# A minibinder interface on a family 2 glycosyltransferase

The surface covered by the binder combines helices with a stretch of strand and loop, and mixes aromatic, aliphatic and polar side chains. It belongs to a family 2 glycosyltransferase from Oscillatoriales. All structures and binding effects described here are computational predictions, not measurements.

Target sequence: MPQISIIIPAYNADKTIKETIDSVINQTFKDFEIIIINDGSTDRTLDIISSINDPRIQVFSYPNSGASVSRNRGFSKASAQYIAFLDADDLWTSDKLELQYAALEADPEASVAYSWTNYIDQYGEFLYPGFHQSYQGDVYSILLVKNFLENGSNPLITRHALSAIGGFDESLKGGQDWDLYLRLAAQYKFVCISQAQILYRISEHSISSNIERQ

Starting minibinder, 70 residues: SLEEELTEILLDILEEFKEDYKEQKEEYEKNGFDFDKYNPGYEDYFDEDYNPFDKLSDDIKEQGLKRLSK

Predicted starting complex, target first:
């Protein structure tokens, strides 16, 4: 039984999905399963996923229903005690899982581990750092002001905490990850790994969408 | 009041974020990056009348006040 379940919702991600999956396969922490929810892709996304030969990968295809539905479907398939979500165009640094896993194992009072984010361009080259905040413990009031985790590819979450709050709210049109983090922080403590471990990809399309998300 | 107490907590946190924004903007523009393009709306935090409690939905206000009261 794996220690970490990694959930990747995938919709029309044929330009990035291979690199995203490779960043998981190449993690220094090895004891995980990868659960890919193909959310009705119409491009080569599923073909690319199917070409990857790693026994830790499981693929489930559904008609297009959106990212929150896909993340919850992935969670329903997850067997591990720790849950991570990774968007199909983001990358993790090689020690992301190892360091977040160790932090949760070392602090039984913490249920969420998170790291810093850096931003990369469509070619994977560094653009700029995120805010690099190191808040820990009871972070609820801080999250009321700003989503300092910055993205949905960031945290490692205990299965217990994620189950207790009921996963993603499928009715939301924006702020889905921020809502999840607020509900987690209302009852559970956070621990920070103070180094960049999420590489968030920005494209011309993503830059325009950031205006609407904030 | 609980509302005043929570608002004061959020305002203290906001001041820390405002300093972080200033530092990040300065660093990025030194390197030729257009900070405003990637951070639309950040200037709202600097409005004298900005109140982070008032920006919360009614449901989140109730949740936050309830949690503060323990």
């Amino acid at each position: 039984m794996p220690q970490i379940s990694i959930i990747i919702p995938a919709y029309n991600a044929d330009k990035t999905i291979k690199e995203t999956i490779d960043s998981v396969i190449n993690q220094t922490f090895k004891d995980f399963e990868i659960i890919i929810i193909n959310d009705g892709s119409t491009d080569r996304t599923l073909d690319i996923i199917s070409s990857i030969n790693d026994p830790r990968i499981q693929v489930f295809s559904y008609p297009n229903s959106g990212a929150s539905v896909s993340r919850n479907r992935g969670f329903s398939k997850a067997s591990a005690q720790y849950i991570a979500f990774l968007d199909a165009d983001d990358l993790w640094t090689s020690d992301k899982l190892e360091l977040q896993y160790a932090a949760l194992e070392a602090d039984p009072e913490a249920s969420v581990a998170y790291s810093w984010t850096n931003y990369i361009d469509q070619y994977g080259e560094f653009l700029y750092p995120g805010f690099h905040q190191s808040y820990q413990g009871d972070v609820y009031s801080i999250l009321l002001v700003k989503n300092f985790l910055e993205n949905g590819s960031n945290p490692l979450i205990t299965r217990h905490a994620l189950s207790a709050i009921g996963g993603f709210d499928e009715s939301l049109k924006g702020g889905q990850d921020w809502d999840l983090y607020l509900r987690l922080a209302a009852q559970y403590k956070f621990v920070c790994i103070s180094q960049a471990q999420i590489l968030y990809r920005i494209s011309e399309h993503s830059i325009s969408s950031n205006i609407e998300r904030q | 009041s609980l509302e005043e107490e929570l608002t004061e907590i959020l305002l203290d946190i906001l001041e820390e974020f405002k300093e972080d924004y200033k530092e990040q903007k300065e660093e990025y523009e030194k390197n030729g990056f257009d900070f405003d393009k990637y951070n639309p709306g950040y200037e709202d935090y600097f409005d004298e009348d900005y109140n982070p409690f008032d920006k919360l939905s009614d449901d989140i206000k109730e949740q936050g006040l309830k949690r503060l009261s323990k």

Substitutions always refer to the binder. Each trial is made on, and compared with, the working design, meaning the best one so far.

## The first helix and a connecting loop

In the first trial, the L10I change is predicted to hurt binding severely. L10, in the first helix, lies against target S141, L144 and V145, whereas the isoleucine variant yields no reliable bound arrangement. Branching close to the backbone may fit this patch poorly.

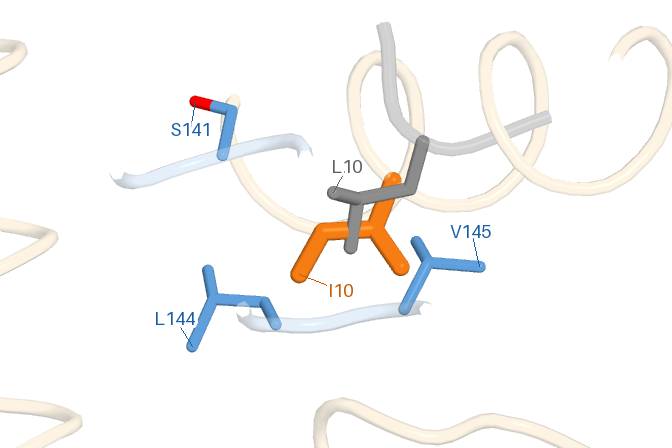
L10I near target S141, L144 and V145, with the old side chain gray, the new one orange and target residues blue. The close-ups each come from a single predicted structure, whose polar contacts are dashed; the description keeps to bonds found in a majority of the models.

If the binder acquires F17L, the complex is expected to be more stable. The phenylalanine spans target Q133, Y135, I142, V145 and K146; leucine meets only F131 and K146. Binder D20 also moves its hydrogen bond from target Q133 to Y135, so the smaller residue may let its neighbors settle better. F17L is carried forward.

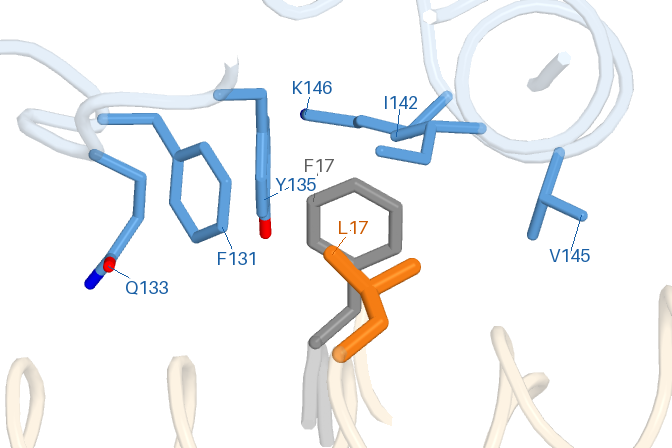
F17L with target F131, Y135, V145 and K146.

The P52K mutant shows diminished binding in the model. The loop proline only grazes target V145, while lysine reaches W178. The binder shifts, gaining some contacts but losing others, including Y21's hydrogen bond to target K146. Proline's rigidity may help position the loop.

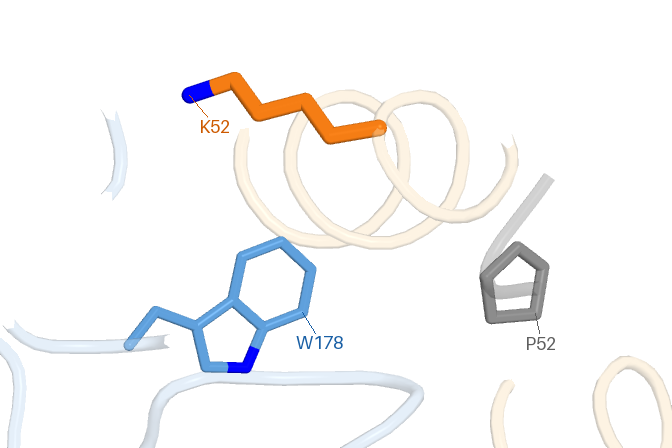
P52K near target W178, with the old binder laid onto the new pose.

Predicted binding after Y21F is improved. Removing the hydroxyl sacrifices that hydrogen bond, but the ring stays against target F131 and now rests on K146, while binder L17 and P52 reach target V145. Nonpolar contact with the lysine's hydrocarbon stem seems to serve better. Y21F joins the working design.

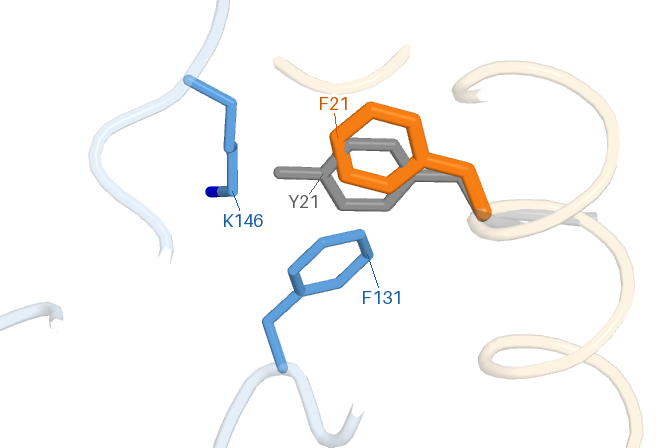
Y21F with target F131 and K146.

## The third helix and the surrounding contacts

I60V, compared with the working design, is predicted to preserve affinity. In the third helix, I60 touches target W178 and L182; the shorter valine retains only L182. The tryptophan contact appears dispensable here, but isoleucine stays.

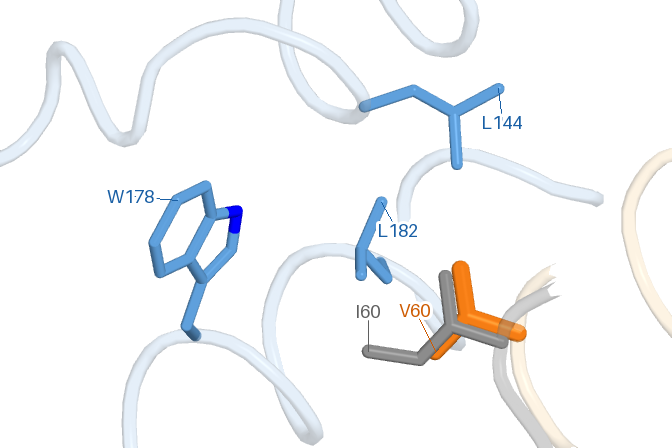
I60V with target W178 and L182.

The I13E form is modelled as gripping the target more tightly. Glutamate keeps this first-helix position's contacts with target S141 and I142 but loses V145, and binder P40 gains target I211. A polar tip may suit the serine's surroundings, although no new hydrogen bond appears. I13E is adopted.

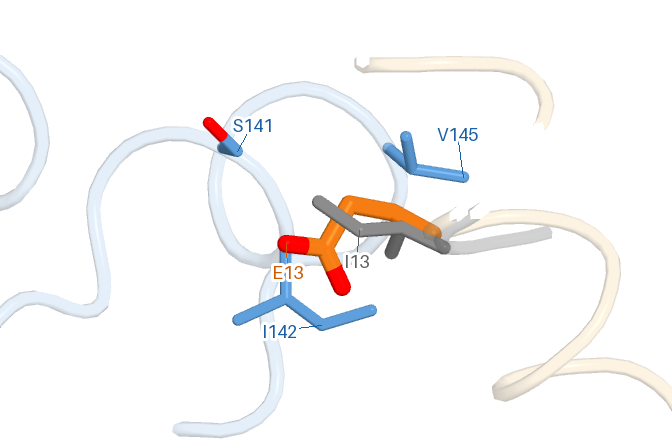
I13E with target S141, I142 and V145.

Together, Q24S and I60E are predicted to hurt binding. Q24, in the first helix, hydrogen-bonds to the target's G130 backbone and lies against F131; serine only brushes F131 and Q133. E60 loses target W178 and brings a charge beside L182. Either substitution could be responsible.

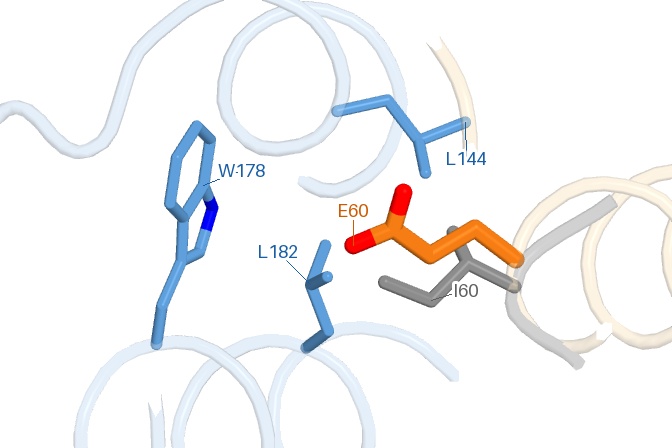
I60E with target W178 and L182.

With R67Y, the complex is expected to be about as stable as before. This third-helix arginine forms a salt bridge with target D138 and a hydrogen bond to the A186 backbone. Tyrosine hydrogen-bonds to D138 and keeps contact with Y140 and A186, while binder K70 takes over the backbone bond, perhaps compensating. Arginine stays.

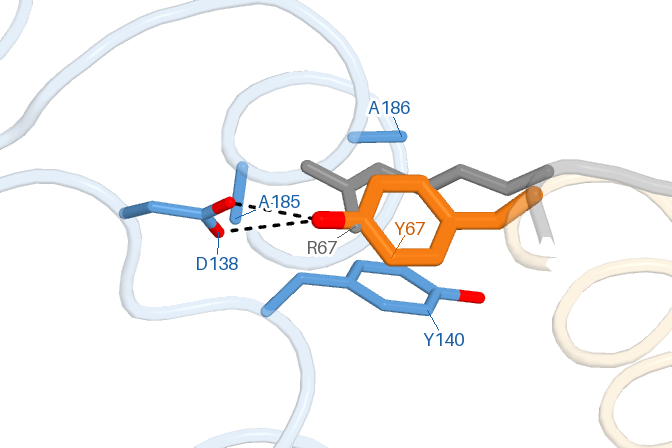
R67Y with target D138, Y140 and A186.

Predicted binding is preserved in the F33V mutant. The loop phenylalanine covers target F126, Y128 and P129, and valine only Y128. New hydrogen bonds from binder E23 and E27 to target Q133 and H132 may offset the loss. F33 is kept.

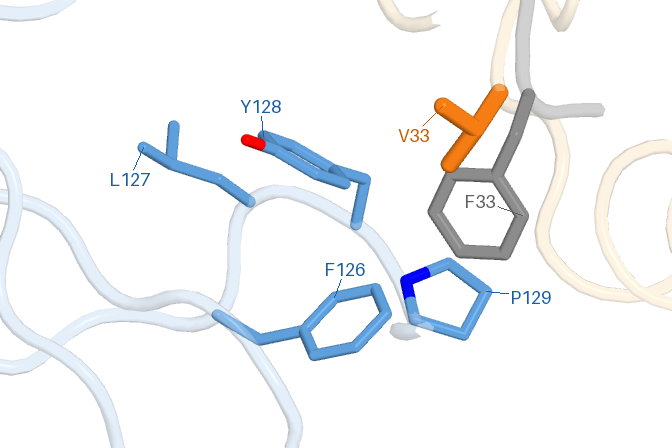
F33V with target F126, Y128 and P129.

## Around target L144, V145 and K146

Binding after L17G is sharply reduced in the prediction. Glycine removes the side chain that meets target F131 and K146, and no dependable complex emerges. It probably both leaves a gap and loosens the helix.

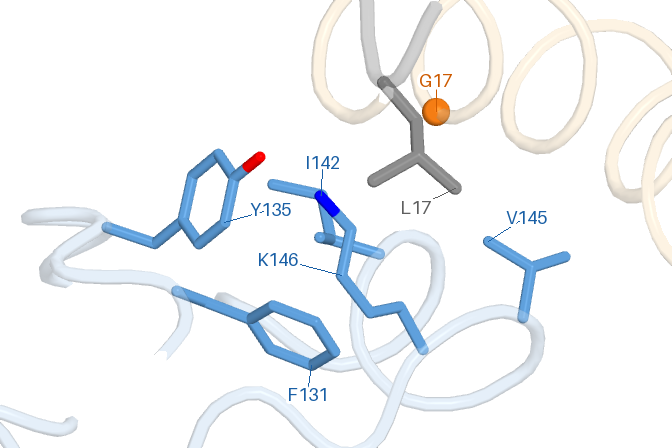
L17G with target F131, V145 and K146.

E13L is predicted to reduce affinity greatly. Leucine touches target S141 and I142 just as glutamate does, but binder L10 loses target S141 and binder I60 loses W178. These contacts hardly explain so large an effect, though both hydrophobic residues seen at position 13 fare worse than glutamate.

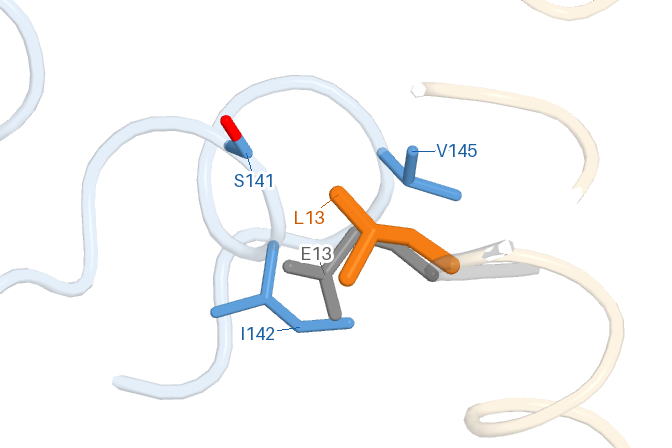
E13L with target S141, I142 and V145.

The L6Y form is computed to grip far less tightly. L6, early in the first helix, scarcely reaches target L144, whereas tyrosine presses against it. Despite gains elsewhere, binder L10 loses target V145 and binder I60 loses W178, suggesting that the ring wedges its neighbors away.

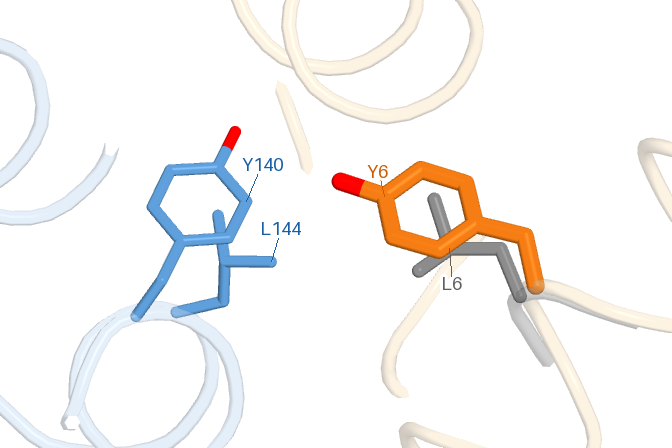
L6Y with target Y140 and L144.

Combining L17T with R67Y is neutral for predicted binding. Threonine keeps target K146 but loses F131, and Y67 again replaces the D138 salt bridge with a hydrogen bond. Since R67Y alone is neutral, threonine appears tolerated, perhaps helped by a new bond from binder Y45 to the target's V145 backbone. Neither is retained.

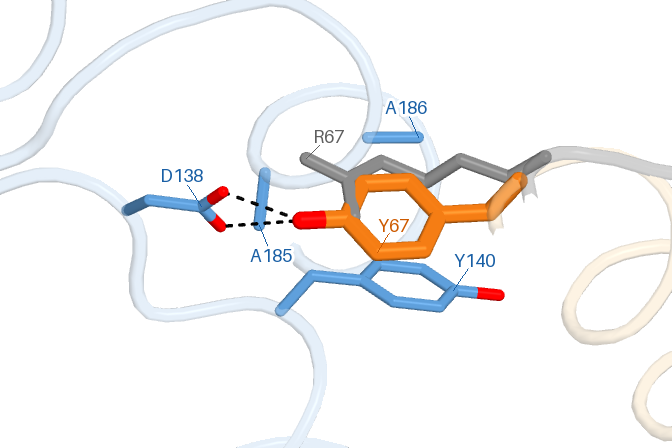
R67Y, made alongside L17T, with target D138, Y140 and A186.

## Across both contacting helices

If the binder acquires Y28N and G64A, the complex is expected to be more stable. Y28, in the first helix, rests on target P129 and hydrogen-bonds to its backbone; asparagine hardly reaches it. A64, in the third helix, keeps glycine's backbone bond to target Y140 and adds contact with Y140 and L144. Binder Q24 also gains a bond to the target's H132 backbone. Neither substitution can be credited alone, and both are carried forward.

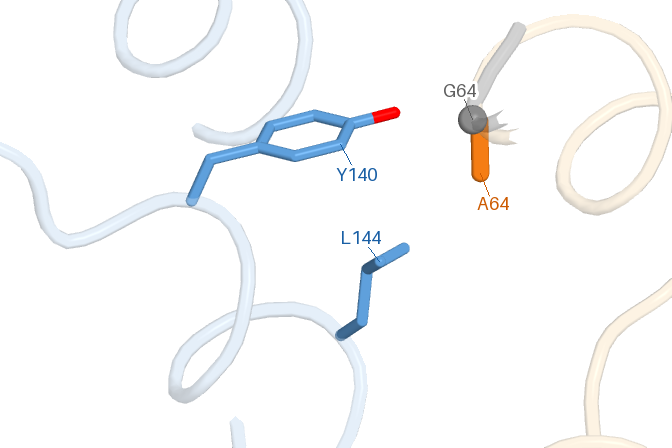
G64A with target Y140 and L144.

The L17Y mutant has diminished predicted binding. Tyrosine adds target V145 to leucine's contacts with F131 and K146, but binder F21 loses K146. As with the original phenylalanine, a ring may be too bulky here.

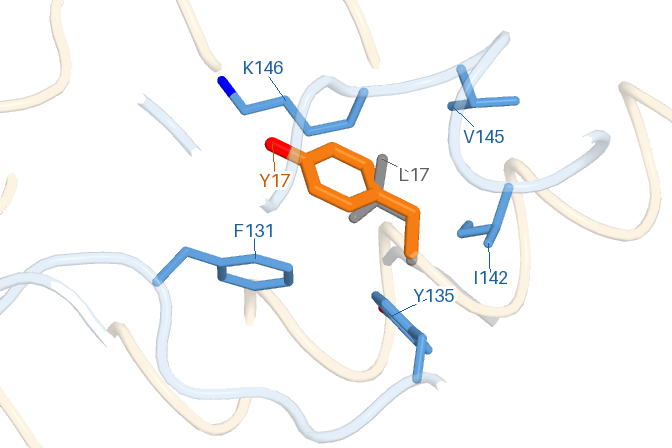
L17Y with target F131, V145 and K146.

Modelled binding after L10K and D20K is greatly reduced, with no credible docked structure. L10 normally sits against target L144 and V145, while D20 touches Q133 and hydrogen-bonds to Y135. Burying a charge at position 10 or losing the acceptor at position 20 could each be costly; the trial cannot separate them.

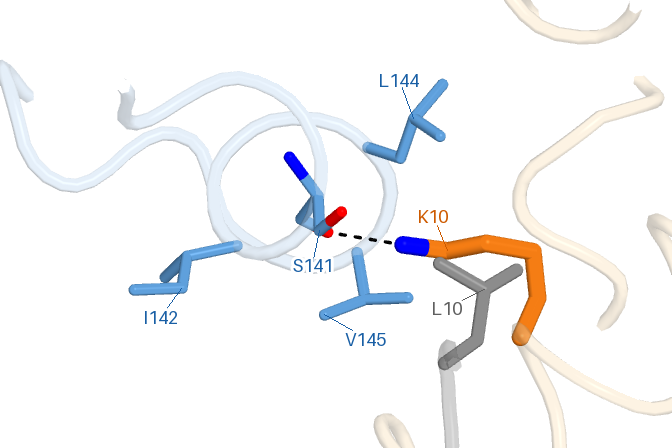
L10K with target S141, L144 and V145.

R67Y, now on the working design containing N28 and A64, is predicted to preserve affinity. Tyrosine again hydrogen-bonds to target D138 and lies against Y140 and A186, with binder K70 supplying the A186 backbone bond. The positive charge at position 67 seems optional, though arginine remains.

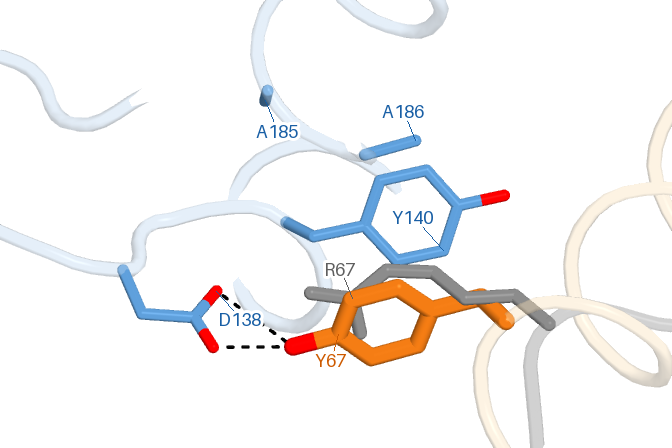
R67Y with target D138, Y140 and A186.

The E16L form is modelled as gripping about as tightly. E16, in the first helix, only skims target Y135, and leucine makes no lasting contact. The position appears peripheral, and glutamate stays.

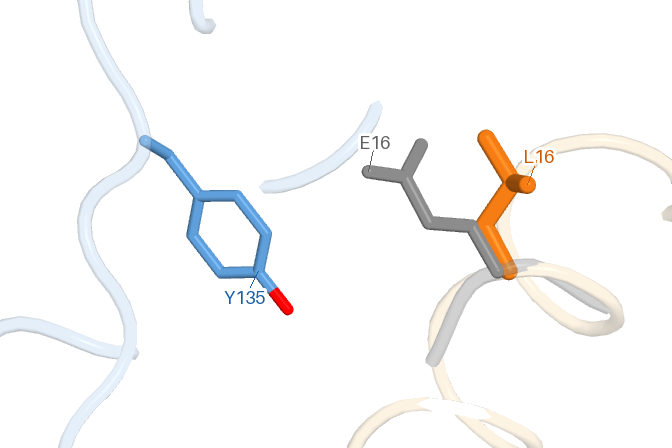
E16L near target Y135.

## What the target wants from a binder

The best design carries I13E, F17L, Y21F, Y28N and G64A. It has a confidently modelled interface and is predicted to bind far better than the starting binder.

Final sequence: SLEEELTEILLDELEELKEDFKEQKEENEKNGFDFDKYNPGYEDYFDEDYNPFDKLSDDIKEQALKRLSK

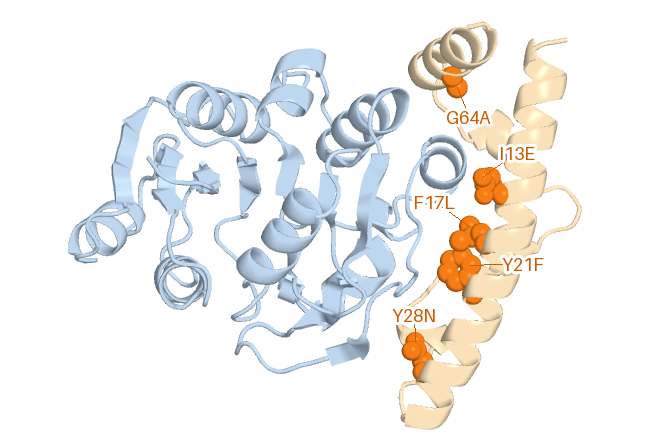
The final complex, with the target pale blue, the binder pale orange and side chains that differ from the start as orange spheres.

Along the first helix, the predictions favor leucine at position 10 against target L144 and V145, and glutamate at 13 beside S141 and I142. Target F131 and K146 are best served by a moderate side chain at 17, with leucine or threonine acceptable, and phenylalanine at 21. Binder D20 and Q24 supply hydrogen bonds to target Y135 and the nearby backbone, although neither was tested alone.

In the loops, proline is preferred to lysine at 52, while position 33 tolerates valine. The third helix takes isoleucine or valine at 60 against target L182, and arginine or tyrosine at 67 as a partner for D138. Alanine at 64, against target Y140 and L144, is favored in combination with N28.

The predictions argue against tyrosine at 6, isoleucine at 10, leucine or isoleucine at 13, and glycine or aromatic rings at 17, as well as the pairs L10K with D20K and Q24S with I60E. On this surface, a side chain that fits among its neighbors appears to matter more than one that touches more of the target.